The target, a CBS domain-containing protein from Eubacteriales, poses a problem of mixed chemistry. Its helices and loops expose aromatic and aliphatic side chains, with arginines and polar groups scattered among them. A binder has to cover the nonpolar surface without stranding a charge away from water or a partner.

Target sequence: MPSDRRVREIMVSLRDYSAVQAEAPLAEAIRALRESLHQEGRVWYGFHSVLVLDHRQQLVGLLTLRSLLRAIELAELRHDSQLKGSSWGWYYANRVQKNSGLRVKDIMRPLTLATVESEETVFQAAVKMVAHRVNSLPVLEKGRVTGIVRTIDVFQVIGELLSD

Starting binder sequence: DDERELLIIFQFFRRFFEVLFEAFDDDSSFDFSDDSPDFPRYERIQRIMEDLFREAEENYSRGDEESALQDLRRLYRLFKEFMELFQ

In silico complex, binder last:
Amino acid sequence: MPSDRRVREIMVSLRDYSAVQAEAPLAEAIRALRESLHQEGRVWYGFHSVLVLDHRQQLVGLLTLRSLLRAIELAELRHDSQLKGSSWGWYYANRVQKNSGLRVKDIMRPLTLATVESEETVFQAAVKMVAHRVNSLPVLEKGRVTGIVRTIDVFQVIGELLSD
Amino acid sequence: DDERELLIIFQFFRRFFEVLFEAFDDDSSFDFSDDSPDFPRYERIQRIMEDLFREAEENYSRGDEESALQDLRRLYRLFKEFMELFQ
């Protein structure tokens, strides 16, 4: 049973999280996502994200592989069967960024209003993720965002508790 | 209480696996990795996890909480195997 674990114990600190500027070109988004995937050991691609910060270093969104797919759809290249395949994803994304003029803020997932306090339990974070239909929550400590708790982090805590 | 906690765990697991499989469907349509996993094995594990979660929900809905919990434990073990495909 999940019980006492606190969000601050499992969150990823903003200092340790890869980030890009909202005004940055798509090329920086692709680079950041690619580099953070190579640094991660056990993160499935669908849960992978990079922080999006504004010029004041405030968190304004998240950038995911789904964000890149959205950029591809905007360029109307999703239906090109010649480009579908097992190993063309990063090549294709790089081709789109060279000709699109898109910036990170144009494809990011905007920050939701739902947040969690660092001292709330992992179980309370799970309830909020279900209620708000979100995959991550900004973590607040004394009114400031200090980290991100992700649905996969919560799932692993609950899964380990179920396994005794 | 324990019944309330189990319900929330089921709701969270359902949400989590919806996210996982939605992301997988996107990834299988367009590969963003040079080290792409073995998609046939990947699909088999995904189908087994889907079937096991459905079984857990059925056991829970008929009040067999012990069987439901056992199914969730098996599901978590399969999830760990699934994640190792990315190592």

The binder is an 87-residue helical minibinder that meets the target mainly through its first and third helices. Every structure and every change in binding described here is a computational prediction, unconfirmed by measurement. Each design is compared with the parent sequence, meaning the best one so far.

## Design 1: position 32

Leucine goes in place of Phe32, a binder loop residue that rests against the target's Leu65, Leu69 and Trp90. The substitution is predicted to be beneficial, and this design becomes the parent sequence.

Leu32 lies against target Tyr45 and Trp90. Nearby, binder Phe30 takes up the contact with Leu65, and binder Ser29 meets Trp88 and forms a backbone hydrogen bond with Gly89. The smaller side chain may let this whole segment settle more closely onto the target.

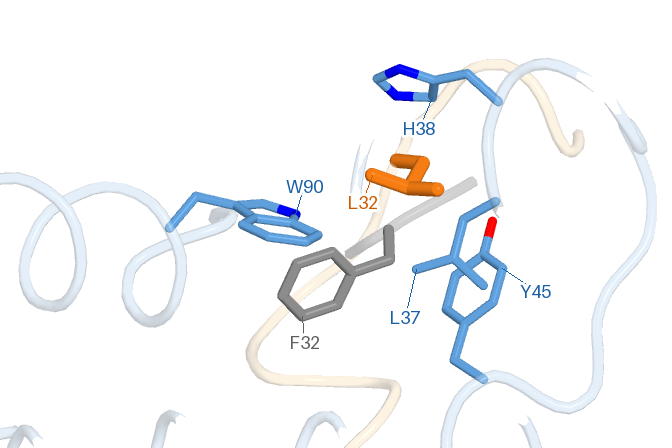
Leucine (new, orange) in place of Phe32 (old, gray) near target Leu37, His38, Tyr45 and Trp90 (blue), with the old binder laid onto the new pose. Each close-up shows one of several predicted models, with close polar atoms joined by dashes; the text follows the consensus of the predictions, so the two can differ.

## Design 2: positions 5, 15 and 17

The first helix receives serine in place of Glu5, phenylalanine in place of Arg15 and leucine in place of Phe17. Glu5 touches target Phe123, and Phe17 touches Phe155. Arg15 hydrogen-bonds to the backbone of target Arg133, but sits close to that residue's positive charge. Together the substitutions are predicted to stabilize the complex, and all three pass into the parent sequence.

Ser5 still touches Phe123, Leu17 has no steady target contact, and binder Gln11 loosens from Val130. Phe15 spreads over target Met129, Arg133, Val134 and Thr151. Trading charge repulsion for nonpolar packing is a plausible explanation, although no design isolates it.

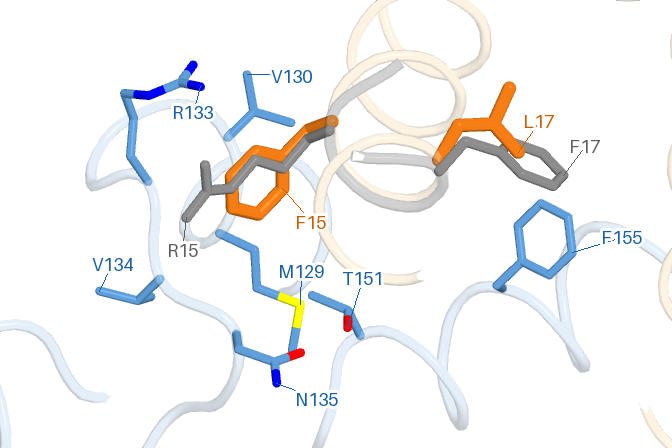
Phenylalanine in place of Arg15 and leucine in place of Phe17, with target residues including Met129, Arg133, Val134, Thr151 and Phe155.

## Design 3: position 12

Aspartate is put in place of Phe12, a first-helix residue surrounded by target Ala126, Met129, Val130, Thr151, Val154, Phe155 and Ile158. This design is expected to be a far weaker binder and is dropped.

It yields no reliable bound structure, so new contacts cannot be read. Most likely the pocket loses the ring that fills it and cannot compensate a carboxylate for the loss of its surrounding water.

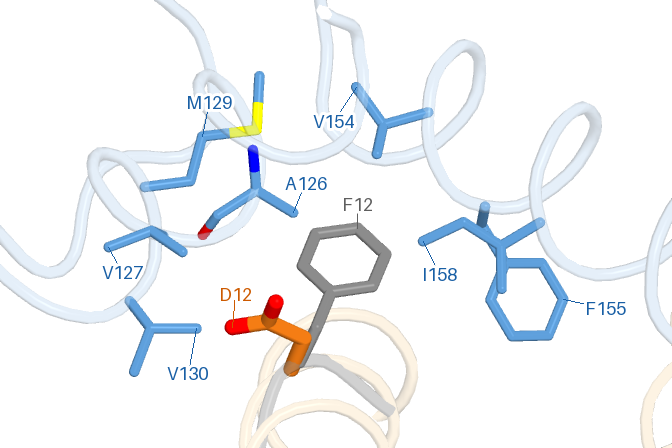
Aspartate in place of Phe12, laid onto the earlier pose, among target residues including Ala126, Met129, Val130, Phe155 and Ile158.

## Design 4: positions 11, 76 and 87

This design has proline in place of Gln11, phenylalanine in place of Tyr76 and asparagine in place of Gln87. The two glutamines only graze target Val130 and Arg42, respectively. Tyr76, on the third helix, lies along target Phe155, Gln156, Gly159 and Glu160, hydrogen-bonding to Glu160 and the Gln156 backbone. The combination is predicted to be neutral, so the parent sequence stands.

Pro11 packs against Val130, and Asn87 remains marginal. Phe76 loses the hydrogen bonds but keeps the same neighbors, which suggests that the ring matters more than the hydroxyl.

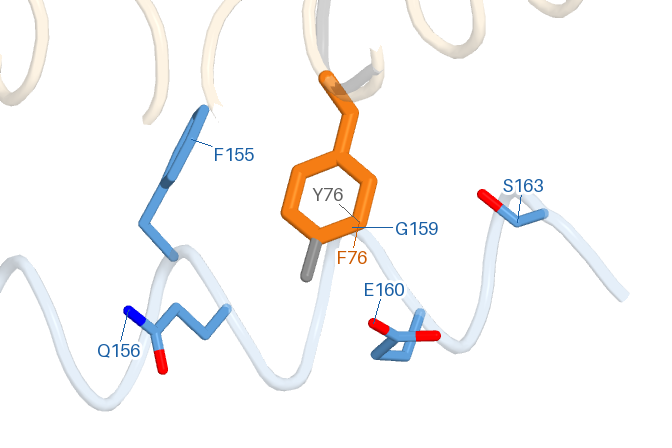
Phenylalanine in place of Tyr76, beside target Phe155, Gln156, Gly159, Glu160 and Ser163.

## Design 5: positions 81, 84 and 87

Near the binder's C terminus come arginine in place of Glu81, lysine in place of Glu84 and asparagine in place of Gln87. Neither glutamate steadily touches the target, and Gln87 brushes its Arg42. Predicted binding is essentially unchanged, and none is kept.

Arg81 and Lys84 also find no partner, while Asn87 grazes target Val43. These charge reversals probably lie too far outside the interface to matter.

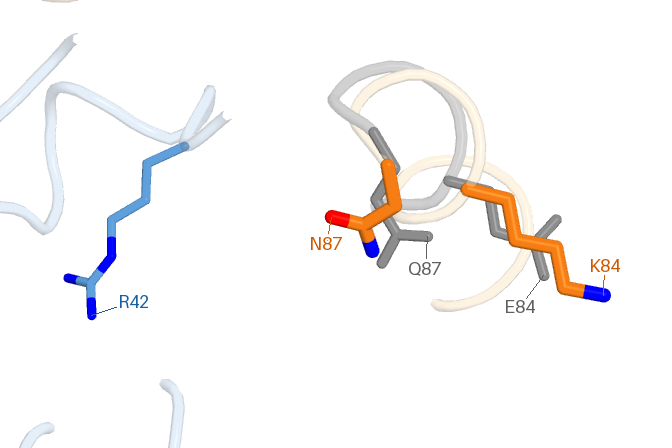
Asparagine in place of Gln87 and lysine in place of Glu84, with target Arg42.

## Design 6: position 29

Alanine stands in place of Ser29, which ends up against target Trp88 in the parent sequence and makes backbone hydrogen bonds to Trp88 and Gly89. The substitution is predicted to be neutral and is not retained.

Ala29 keeps the Trp88 packing and the Gly89 bond, though not the bond to Trp88, and binder Leu32 touches target Leu37 and Tyr45. An interaction made through the main chain presumably has little need of the serine hydroxyl.

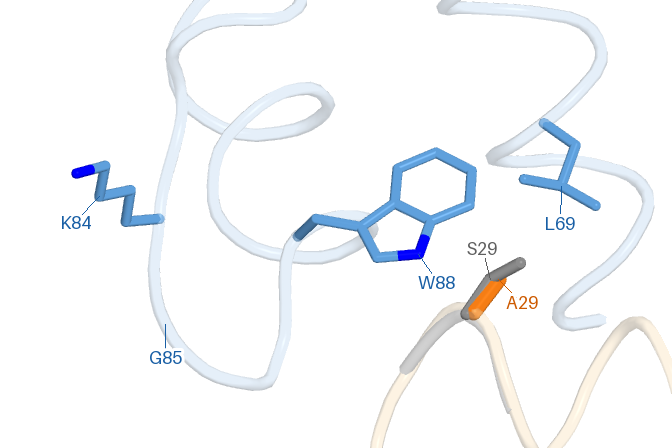
Alanine in place of Ser29, near target Leu69, Lys84, Gly85 and Trp88.

## Design 7: position 55

The second helix takes arginine in place of Glu55, which has no steady contact with the target. The design is expected to bind about as well as the parent sequence, which stays.

Arg55 is equally out of reach. Small contacts appear elsewhere, such as binder Leu75 with target Phe155, without a predicted benefit.

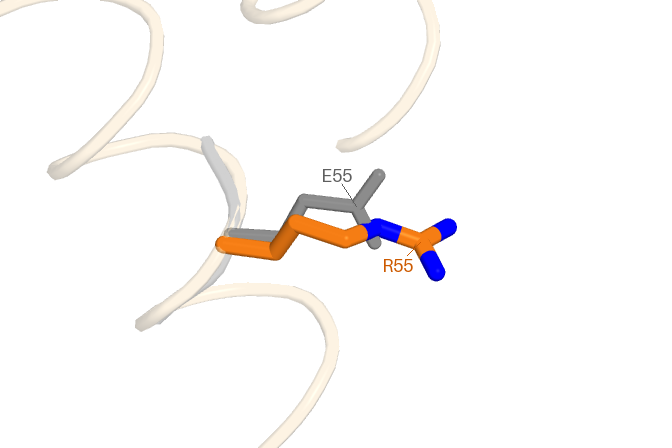
Arginine in place of Glu55, with no target residue close enough to be drawn.

## Design 8: positions 11, 31 and 76

Proline in place of Gln11 and phenylalanine in place of Tyr76 return, now with glycine in place of Asp31. The first two sites face target Val130 and the Phe155 helix as before. Asp31, in a loop, lies against target Tyr45 and hydrogen-bonds to Trp90. The set is predicted to be neutral and is left behind.

Pro11 and Phe76 pack as in design 4, while Gly31 merely skims target Ser86 and Ser87. Binder Leu32 meets Tyr45, perhaps making up for part of what Asp31 supplied.

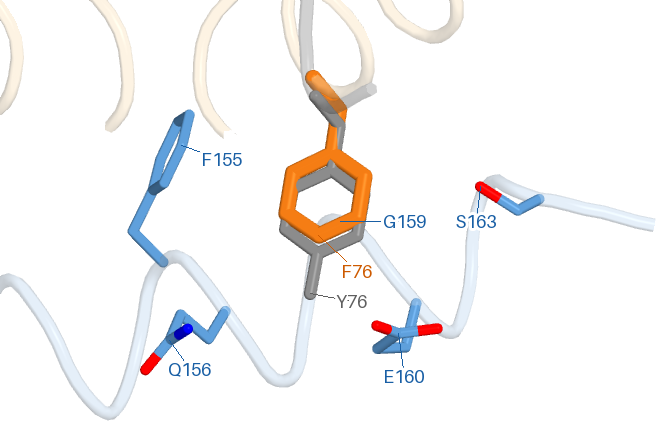
Phenylalanine in place of Tyr76, with target Phe155, Gln156, Gly159, Glu160 and Ser163.

## Design 9: position 87

Asparagine in place of Gln87 is the sole substitution, at the terminal residue that brushes target Arg42. It is predicted neither to stabilize nor to destabilize the complex, and the parent sequence is unchanged.

Asn87 makes the same glancing contact. Shortening an amide at the edge of the site appears to cost little.

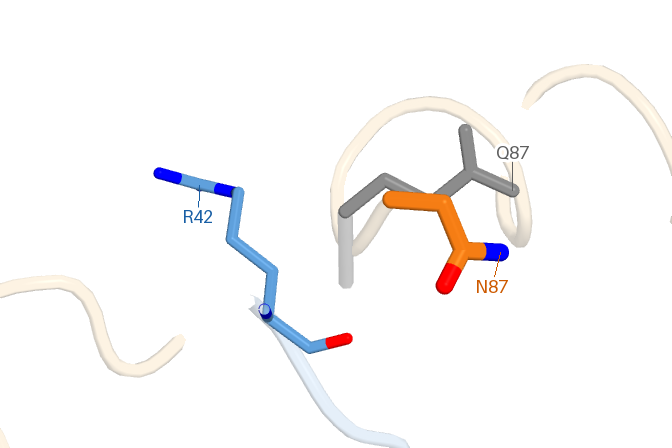
Asparagine in place of Gln87, near target Arg42.

## Design 10: positions 22, 29 and 83

Here we have lysine in place of Glu22, arginine in place of Ser29 and tyrosine in place of Met83. Glu22 forms a salt bridge with target Arg66, Ser29 pairs with the backbone of Trp88 and Gly89, and Met83 touches Trp44 and Ile152. The predicted effect is neutral, and the design is not adopted.

Arg29 retains the Trp88 packing and Gly89 bond, and Tyr83 keeps the methionine's partners. Lys22 puts a like charge beside Arg66. The contacts do not explain why this is tolerated; the salt bridge may be worth little, or the other substitutions may offset its loss.

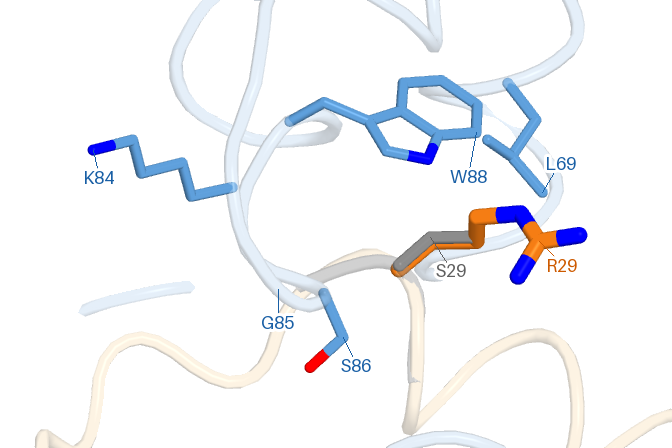
Arginine in place of Ser29, near target Leu69, Lys84, Gly85, Ser86 and Trp88.

## Design 11: positions 16, 20 and 76

The substitutions are isoleucine in place of Phe16, valine in place of Leu20 and asparagine in place of Tyr76. Phe16 contacts target Phe47, Thr151, Ile152 and Phe155, Leu20 contacts Trp44 and Phe47, and Tyr76 lies along the Phe155 helix. They are predicted to destabilize the complex severely and are discarded.

Ile16 no longer reaches Phe47 or Ile152, Val20 loses Trp44, and Asn76 touches only Gly159. All three side chains are smaller, so lost nonpolar packing is the likely cause, but the blame cannot be divided among them.

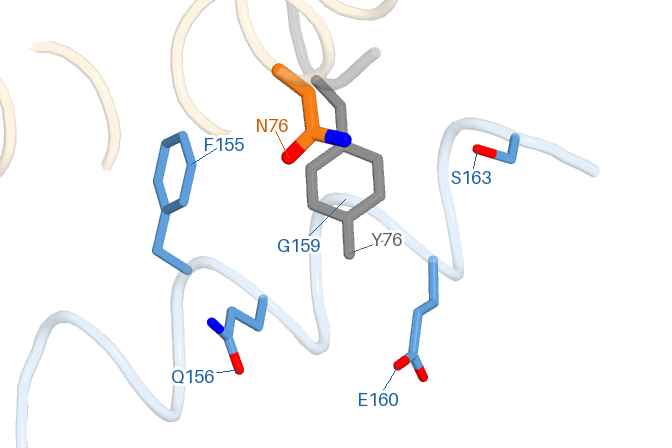
Asparagine in place of Tyr76, facing target Phe155, Gln156, Gly159, Glu160 and Ser163.

## Design 12: positions 30, 72 and 73

This design carries tyrosine in place of Phe30, phenylalanine in place of Leu72 and lysine in place of Arg73. Phe30 nestles among target Leu65, Leu68, Leu69, Gly89 and Trp90, with backbone hydrogen bonds to Ser87 and Trp90. Leu72 and Arg73 both touch target Leu162; Arg73 also bonds to its backbone and meets Ser163. The combination is predicted to be strongly deleterious, so the parent sequence remains.

Tyr30 is out of the pocket, just grazing target Val43 and Gly85, and binder Ser29 and Glu22 lose packing on Trp88 and Arg66. Phe72 and Lys73 hardly reach Leu162. A hydroxyl may be unwelcome among the leucines, but the weakened third-helix contacts could also be responsible.

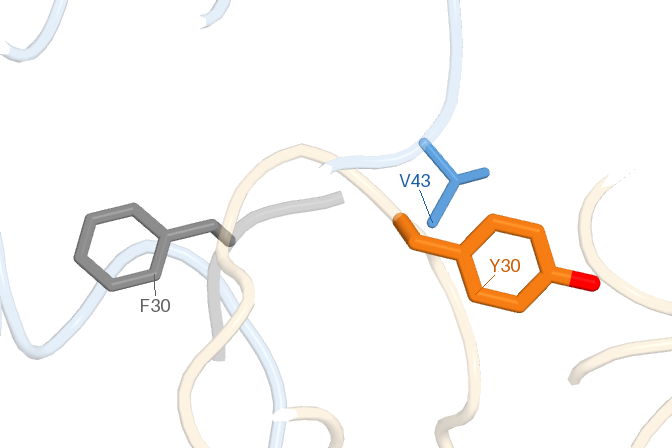
Tyrosine in place of Phe30, near target Val43, with the old binder laid onto the new pose.

## Design 13: position 76

Phenylalanine in place of Tyr76 now appears alone, removing the hydroxyl from a residue that hydrogen-bonds to target Gln156 and Glu160. The prediction is neutral, and tyrosine stays.

Phe76 preserves the packing from Phe155 to Glu160. The hydrogen bonds seem to add little, perhaps because water can satisfy the same groups.

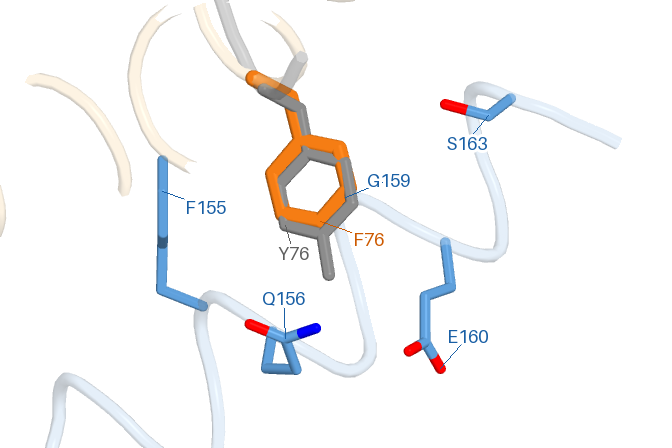
Phenylalanine in place of Tyr76, alongside target Phe155, Gln156, Gly159, Glu160 and Ser163.

## Design 14: position 1

The binder begins with serine in place of Asp1, which has no steady target partner. This design is expected to be neither a stronger nor a weaker binder and is set aside.

Ser1 brushes target Met1, probably too lightly to count. The contacts do not explain why distant binder Ser29 loses its bond to Trp88.

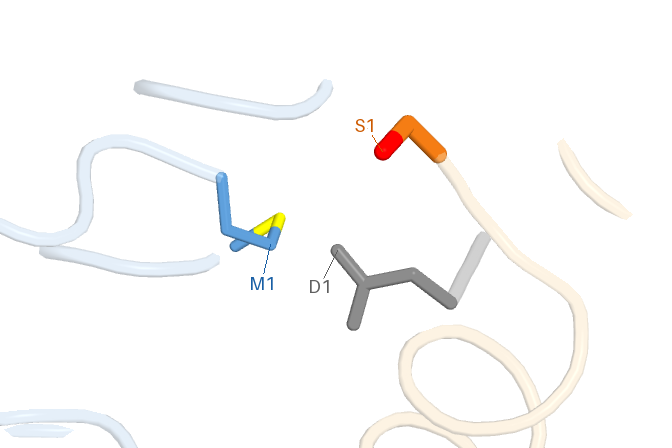
Serine in place of Asp1, near target Met1, with the old binder laid onto the new pose.

## Design 15: positions 26, 29 and 79

Glutamate in place of Asp26 is combined with tyrosine in place of Ser29 and tyrosine in place of Phe79. Asp26 forms a salt bridge with target Arg66, Ser29 pairs with Trp88 and Gly89, and Phe79 touches Ile152, Phe155 and Gln156. The changes are predicted to be neutral overall and are not carried forward.

Glu26 keeps the salt bridge and reaches target Leu69. Tyr29 keeps its backbone bonds and packs against target Leu69, Leu83 and Lys84, the last of which also pairs with binder Asp25. Tyr79 retains only Phe155, so gains and losses may cancel.

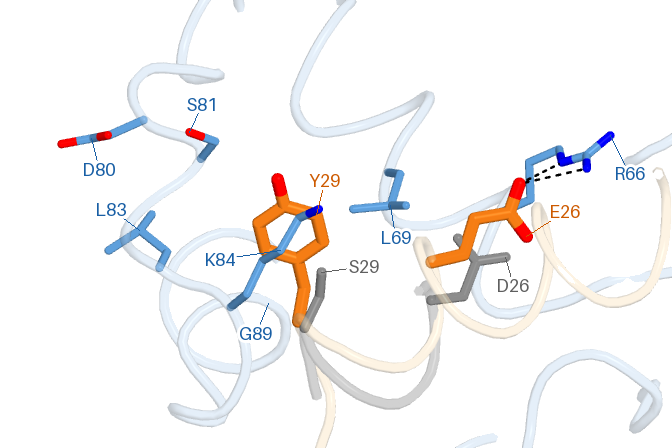
Tyrosine in place of Ser29 and glutamate in place of Asp26, with target residues including Arg66, Leu69, Leu83, Lys84 and Gly89.

## Design 16: position 74

The third helix receives glutamate in place of Arg74, which makes no steady target contact. This reversal is predicted to be neutral and is not kept.

Glu74 likewise has no partner, so the target probably senses little of either charge.

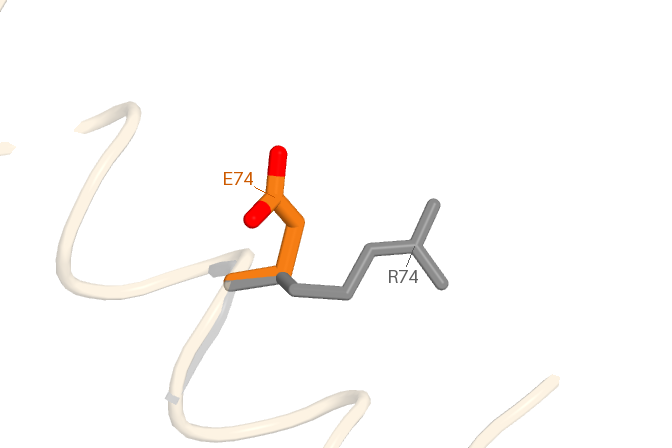
Glutamate in place of Arg74, with no target residue near enough to be drawn.

## What this target asks of a binder

The best sequence is design 2, with serine in place of Glu5, phenylalanine in place of Arg15, leucine in place of Phe17 and leucine in place of Phe32. It is expected to be a far stronger binder than the starting sequence, and its interface is modelled with confidence.

Final binder sequence: DDERSLLIIFQFFRFFLEVLFEAFDDDSSFDLSDDSPDFPRYERIQRIMEDLFREAEENYSRGDEESALQDLRRLYRLFKEFMELFQ

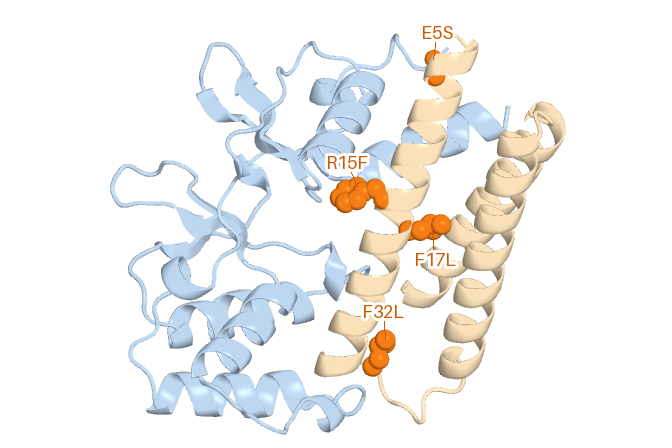
The whole final complex, with the target pale blue, the binder pale orange and side chains that differ from the start as orange spheres.

The predictions favor large nonpolar side chains along the binder's first helix. Phe12, in the pocket between target Met129 and Phe155, has the most direct support. Phe15 beside target Arg133, Phe16 and Leu20 against Phe47, and Phe30 among the target's leucines are supported only by grouped substitutions. At loop position 32, leucine is favored over phenylalanine.

On the third helix, the predictions favor an aromatic ring at position 76, with or without a hydroxyl, and keeping Leu72 and Arg73 against target Leu162. Position 29 appears to work through its backbone and accepts varied side chains, while the charge changes tried outside the interface bring no predicted gain. The things to avoid are a charge in the Phe12 pocket, shrinking positions 16, 20 and 76 together, and disturbing positions 30, 72 and 73 together, however conservative those substitutions look.